Mutating a helical minibinder against PTS glucose/sucrose transporter subunit IIB

Target sequence: MNPRQPPAPHRPTVEEHPSTAQDGARQSRRRAETEGENQMASKAEKIVAGLGGIDNIEEVEGCITRLRTEVKDASLVDEAALKAAGAHGVVKMGTAIQVVIGTDADPIAADIEDMM

Starting binder: PPPGKLSEAEVRRITRIIERIFDRILSYIHRRYKANGESPRIGREIEEVTAIQLYIFEALLAQ

Here is the predicted structure of the unmutated complex.
Amino acid sequence: MNPRQPPAPHRPTVEEHPSTAQDGARQSRRRAETEGENQMASKAEKIVAGLGGIDNIEEVEGCITRLRTEVKDASLVDEAALKAAGAHGVVKMGTAIQVVIGTDADPIAADIEDMM
Amino acid sequence: PPPGKLSEAEVRRITRIIERIFDRILSYIHRRYKANGESPRIGREIEEVTAIQLYIFEALLAQ
């Protein structure tokens, strides 16, 4: 479990069952409930923007610490934006773009796939 | 290609080989990472291996 997990005022039922440390304050579900008013972009959304927008992405695959992507137009890929979104590095080989992101690569790839 | 430089085809071939090797290494370490409650020590190993992979890719593209 990531300690950066957004907190919520009361935890899902699971937190009460296994934990006696009362970490249920991580009830970040309330943050999610305000998503209609929320102006923050998720990490996945920021990475999509850095790849030139969702319409520029043809394929994405999580590879442990890397996002392996294929894009339509590599000139739309903004490496500085990707690094600001948390990428440790960006490797461009034509339209094959690898974004080295860290141990959350597979969840991020899943989030991006949901936007496609 | 110039002496000491890899052709575009050779770069692509070497890149795929390196991807396969590192995918296997990272998969193994990642299984240990999950099995040990996302241990920070094992997470650092993942980061170190990832940094090596990135360095190799950057060197190939810069040659």

The site on subunit IIB is a patch of strands and adjoining loops. Target G89, V91, M93 and V100 form a largely nonpolar surface, R66, R68 and Q98 offer charged and polar groups, and I64, T65 and T103 lie in loops. Every structure and binding outcome here comes from computation, not from experiment.

The binder lays two helices on this patch. On helix 1, T15 rests on target M93, E19 hydrogen-bonds to target Q98, D23 forms salt bridges with target R66 and R68, and L26 and H30 lean on target I64. On helix 2, T50 and Q53 hydrogen-bond to target T65 and R66, while L54, F57 and L61 cover target G89, V91 and M93, respectively. Each mutant is built on and compared with the working design, the best so far.

1. Put simply, E58L is predicted to make this binder stick to the target far less tightly. Binder E58, on helix 2, has no stable partner on the target, and the mutant cannot be placed reliably, so the contacts do not explain the loss. The starting sequence remains the working design.

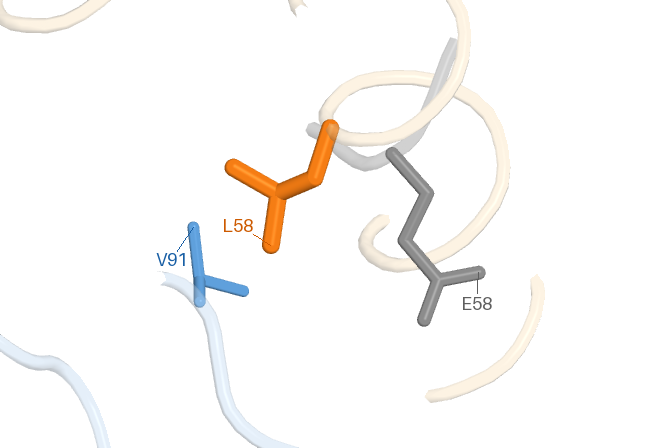
E58L overlaid on the earlier pose near target V91, with the old side chain gray, the new one orange and target residues blue. Here and below, any dashes link polar atoms that lie close in one sampled model; the text goes by what most predictions agree on, which may be fewer bonds.

2. All told, the H30Y/Y33L mutant is expected to bind more weakly. On helix 1, H30 lies against target I64, while Y33 makes no lasting contact. No dependable pose emerges; disturbing the fit against I64 may be the cost, but the mutations are not separated. Neither is kept.

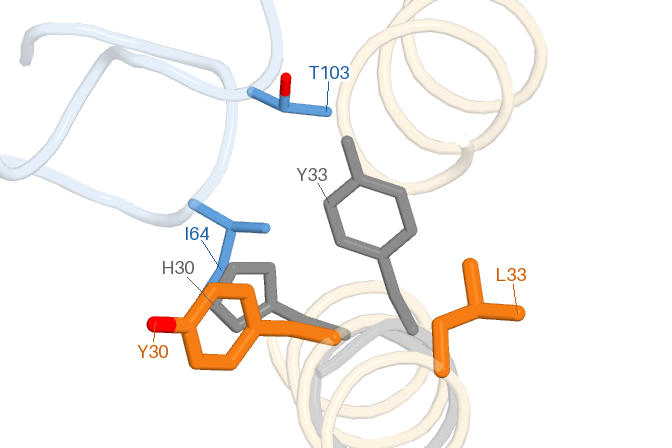
H30Y/Y33L overlaid on the earlier pose, with target I64 and T103.

3. E19D/L54M, compared with the working design, is predicted to reduce affinity, and is dropped. Binder E19 reaches target Q98, and L54 sits over target G89. The mutant's placement is uncertain. The shorter aspartate may serve Q98 poorly, though the methionine could also contribute.

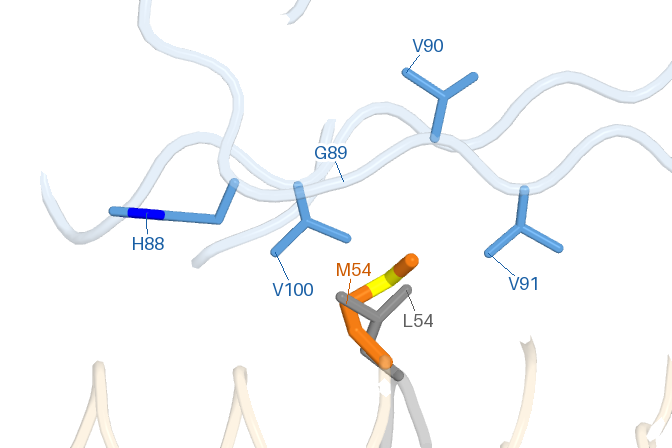
L54M beside target H88, G89, V90, V91 and V100.

4. The E19L/E38I mutant is expected to lose a great deal of affinity. Leucine cannot make binder E19's hydrogen bond to target Q98, while E38 sits in a binder loop without a regular partner. That makes position 19 the likelier cause, although no trustworthy pose confirms it. Both glutamates stay.

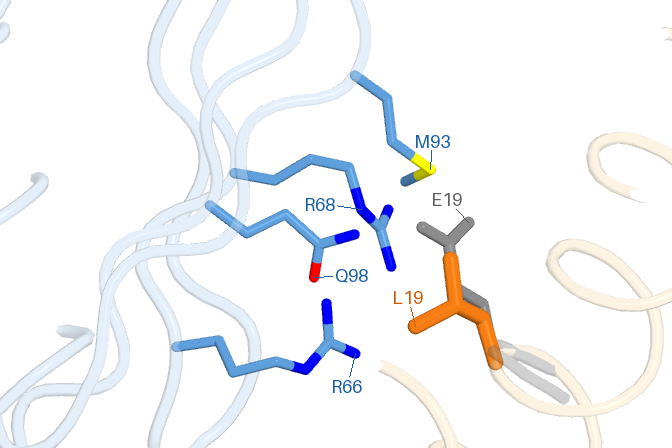
E19L overlaid on the earlier pose, with target R66, R68, M93 and Q98.

5. S27L/Y33W probably makes the modelled binder stick less tightly, and is set aside. On helix 1, S27 only grazes target I64, and Y33 has no consistent contact. Both side chains grow, but without a settled pose we cannot tell where the bulk goes.

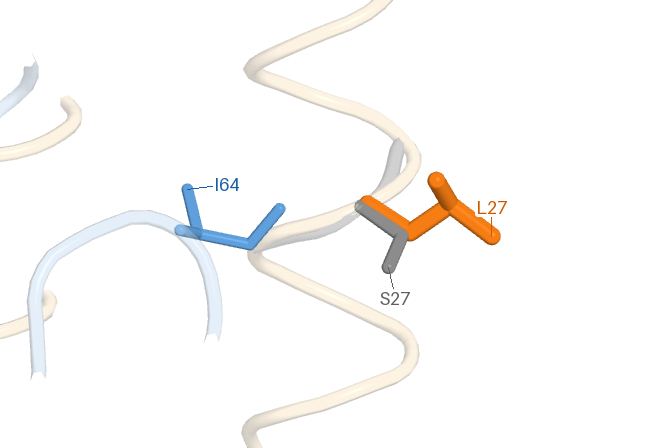
S27L overlaid on the earlier pose beside target I64.

6. All told, the T15M/E58L mutant is predicted to bind far more strongly, and becomes the working design. Where binder T15 rested on target M93, the longer M15 brushes V91, M93 and Q98. Binder L58 now lightly meets target V90 and V91, and E19 gains a salt bridge to target R66. Since E58L alone does badly, methionine makes the difference in this background, perhaps by adapting to the nonpolar strand surface. Whether L58 helps alongside it is untested.

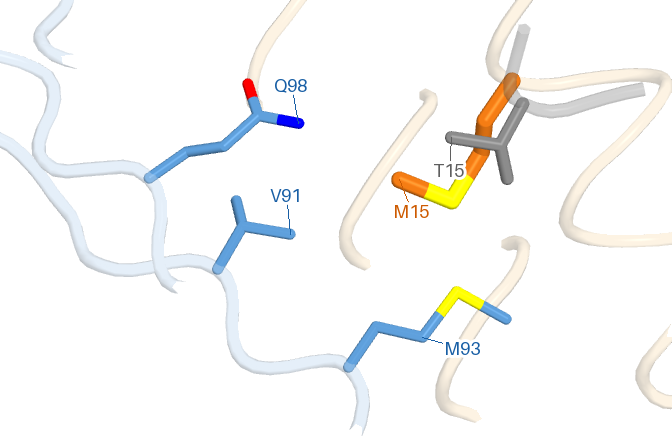
T15M with target V91, M93 and Q98.

7. V11M/D23W is predicted to reduce affinity sharply. On helix 1, V11 lies against target M93 and D23 pairs with target R66. Tryptophan replaces that charge with a large ring system, and no clear binding arrangement results. Either mutation could be responsible, and neither is retained.

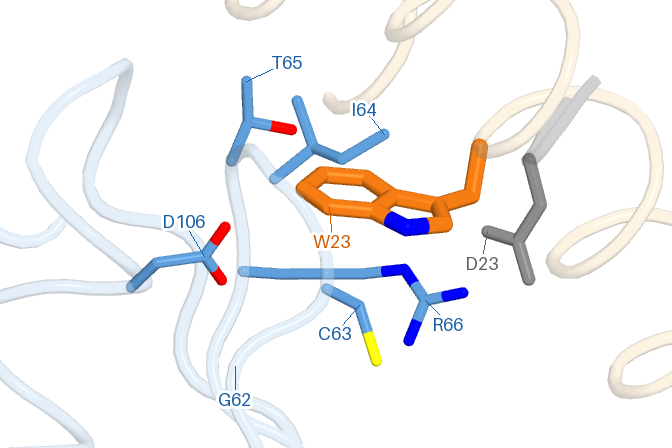
D23W overlaid on the earlier pose, with target C63, I64, T65, R66 and their neighbours.

8. The E8V mutant is expected to lose affinity. Glutamate and valine alike only skim target M93 from this early position on helix 1, so the contacts offer no explanation. Valine's lower preference for helices is one possibility. E8 stays.

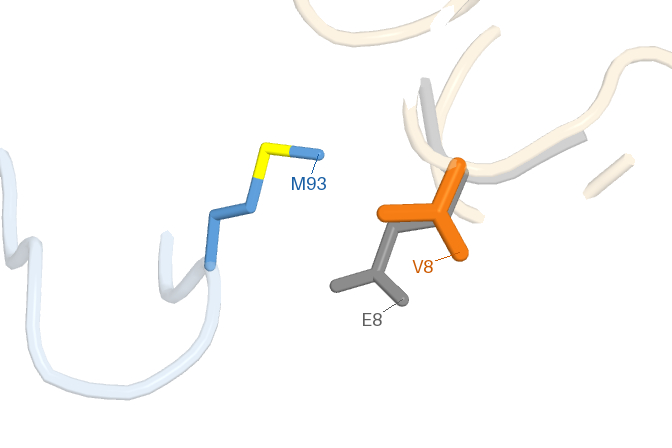
E8V beside target M93.

9. Put simply, E19T is predicted to loosen binding greatly, and is discarded. In the working design, E19 forms salt bridges with target R66 and R68 and hydrogen-bonds to Q98. The mutant finds no convincing pose, plausibly because short, branched threonine cannot reach into this polar cluster.

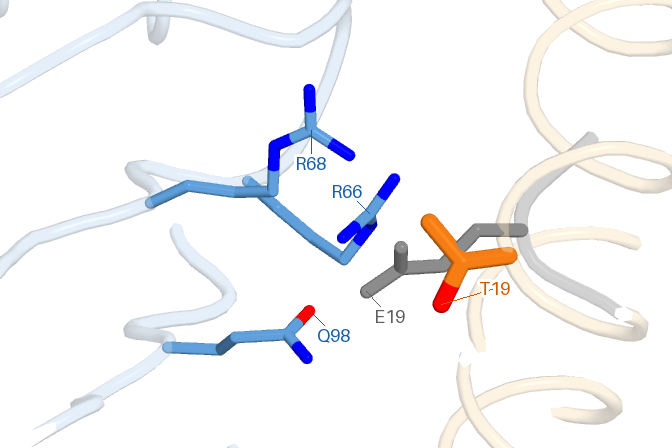
E19T with target R66, R68 and Q98.

10. The D23W mutant binds far more weakly in the computation. Binder D23 gives up its salt bridge to target R66, and the pose becomes uncertain. Tryptophan is therefore damaging without V11M, though we cannot separate the lost charge from the added bulk. The working design is unchanged.

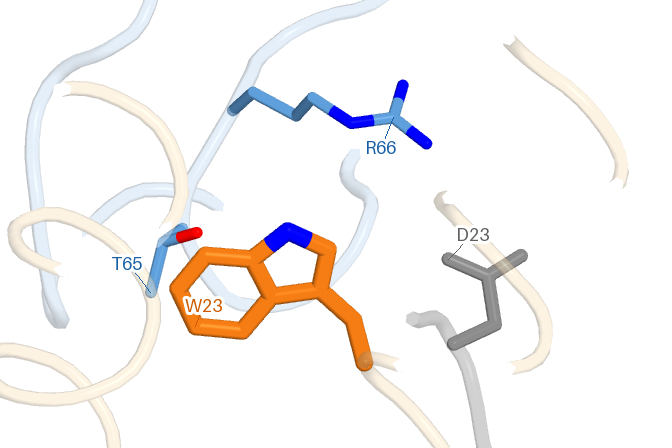
D23W overlaid on the earlier pose, with target T65 and R66.

11. E19Y/S27L, compared with the working design, is predicted to reduce affinity severely. Binder E19 engages target R66, R68 and Q98, whereas S27 hardly reaches target I64. Tyrosine may be too large for the polar cluster, but the mutant has no reliable placement and S27L may share the blame. Both are dropped.

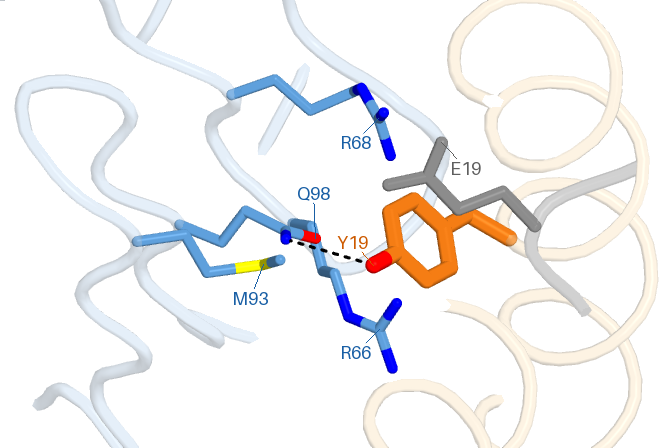
E19Y with target R66, R68, M93 and Q98.

12. The R12M/D23M mutant is expected to lose much of its affinity, and is not kept. On helix 1, R12 lies against target M93, and D23 pairs with target R66. Methionine cannot form that salt bridge, but with two mutations and no firm pose, the cause stays open.

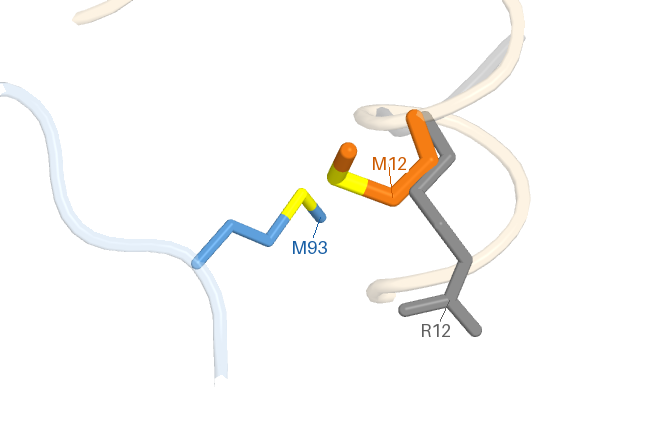
R12M overlaid on the earlier pose beside target M93.

13. Put simply, F57M is predicted to make the binder stick more tightly, and joins the working design. Both side chains sit on target V91 from helix 2; flexible methionine may fit there more comfortably than a rigid ring. The gain comes even though binder E19 loses its salt bridge to target R66.

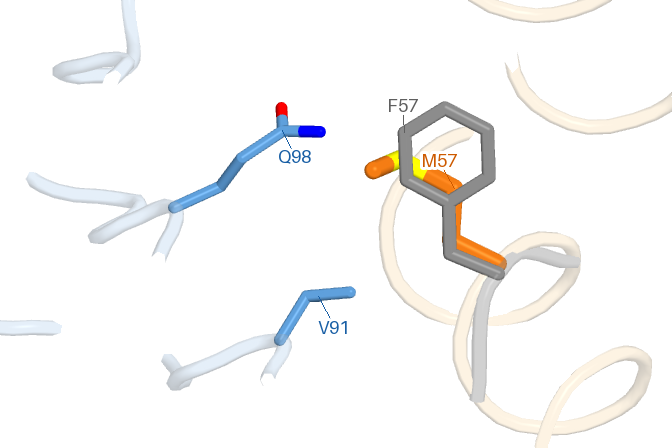
F57M with target V91 and Q98.

14. All told, the S27M/T50I mutant is expected to bind far more weakly, and is left behind. Binder S27 merely brushes target I64, but T50 both nestles against target T65 and hydrogen-bonds to it. Isoleucine lacks the hydroxyl, a plausible cause, though the pose is unresolved and neither mutation is tested alone.

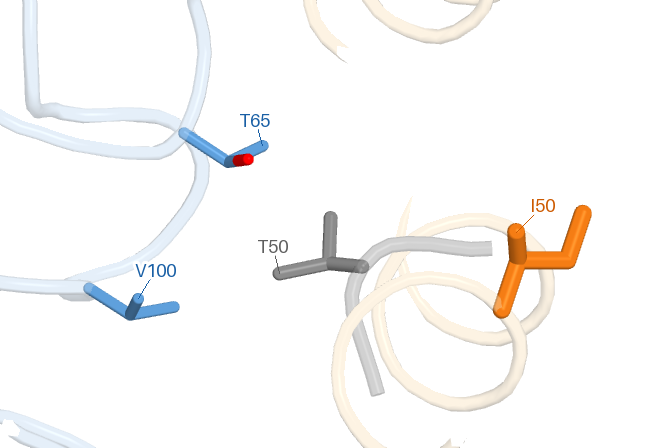
T50I overlaid on the earlier pose, with target T65 and V100.

15. E19N/D23Y is predicted to enhance affinity, and both mutations are carried forward. The salt bridges from binder E19 to target R68 and from D23 to target R66 disappear. Instead, N19 lies against R66 and keeps the hydrogen bond to target Q98, while Y23 covers target C63 and I64. Close packing apparently outweighs the charge pairs, but the credit belongs to the two mutations together.

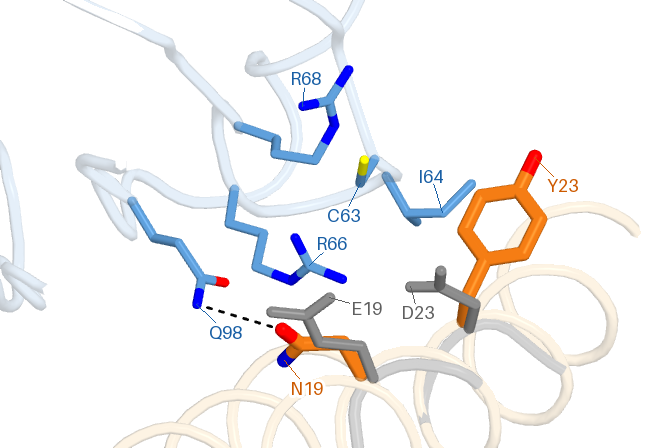
E19N/D23Y with target C63, I64, R66, R68 and Q98.

16. The R12K/M57R mutant is expected to suffer a large loss of affinity. Binder R12 rests on target M93, and M57 on target V91; the mutant cannot be positioned with confidence. Lysine is a conservative swap, so a charge facing nonpolar V91 seems the likelier problem. R12 and M57 stay.

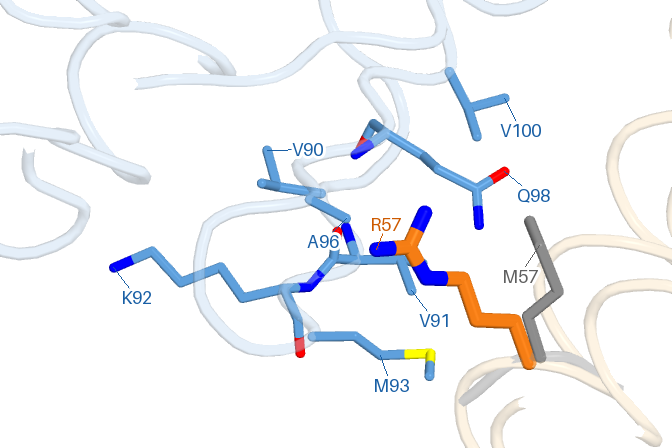
M57R overlaid on the earlier pose, with target V91, K92, M93, Q98 and their neighbours.

17. N19D makes the modelled binder stick far less tightly, and is rejected. Binder N19 touches target R66 and hydrogen-bonds to Q98, whereas aspartate yields no well-defined complex despite the nearby arginines. The two are nearly the same size, which suggests that the amide's hydrogen-bond donor or its neutrality matters at this length.

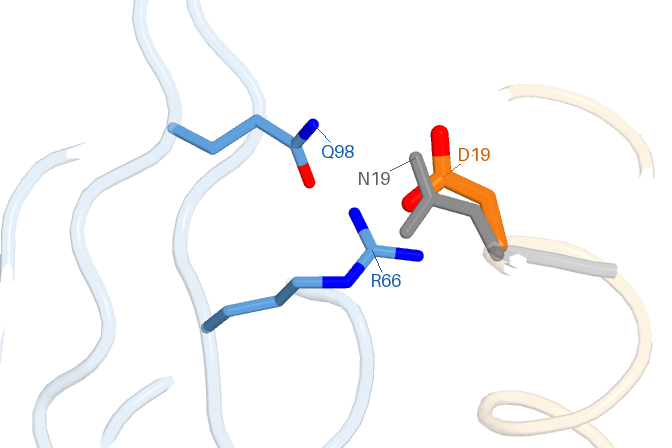
N19D overlaid on the earlier pose, with target R66 and Q98.

18. All told, the V11M/M15V mutant is predicted to bind more weakly, and is not adopted. Binder position 11 still grazes target M93, and position 15 still rests on it, so the contacts reveal little. Valine may fill the space less well than methionine, but its effect is not isolated.

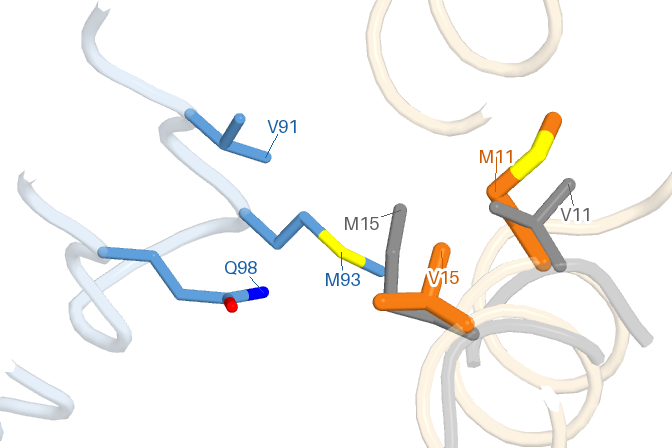
V11M/M15V with target V91, M93 and Q98.

19. Y23F, compared with the working design, is predicted to roughly preserve affinity. Phenylalanine covers target C63 and I64 just as tyrosine does, implying that the ring does the work and the hydroxyl adds little. The working design keeps Y23.

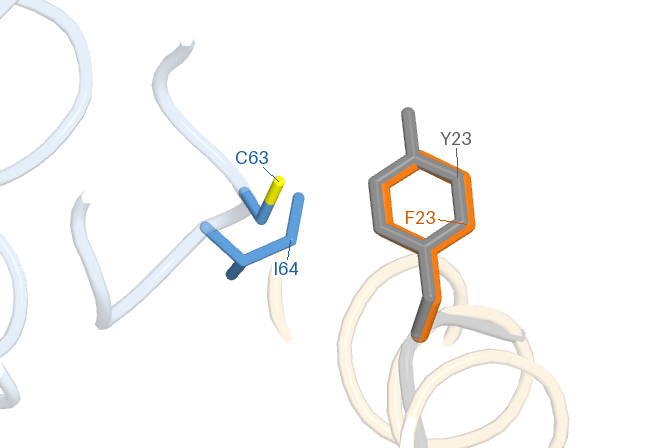
Y23F with target C63 and I64.

The best design overall is mutant 15, which carries T15M/E19N/D23Y/F57M/E58L. It is predicted to bind far more strongly than the start, with a confidently modelled interface.

Final binder: PPPGKLSEAEVRRIMRIINRIFYRILSYIHRRYKANGESPRIGREIEEVTAIQLYIMLALLAQ

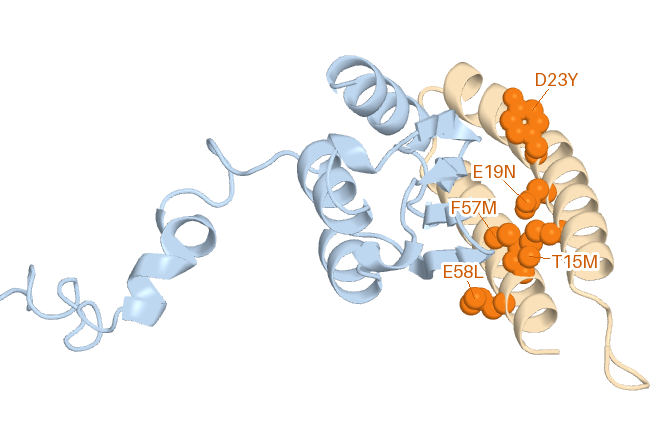
The final complex, with the target pale blue, the binder pale orange and side chains that differ from the start as orange spheres.

The predictions favor a binder that covers this target's nonpolar surfaces while keeping well-placed hydrogen bonds. On the strands, binder R12, M15 and L61 gather around target M93, M57 covers target V91, and L54 lies over target H88, G89 and V100. Methionine is favored at 57 and, in the company of L58, at 15. Toward the loops, binder L26 and H30 meet target I64, Y33 and I46 meet target T103, and T50 supplies a small polar side chain for target T65. Between these regions, the favored pairing is asparagine at binder position 19, for target Q98 and R66, with tyrosine or phenylalanine at 23, for target C63 and I64. The original salt bridges are dispensable in that combination.

The predictions argue against aspartate or threonine at binder position 19 and against tryptophan at 23, at least beside E19. Less directly, since the evidence comes from double mutants, they also discourage leucine or tyrosine at 19, valine at 15, isoleucine at 50 and arginine at 57. Leucine at 58 is best avoided unless methionine at 15 comes with it.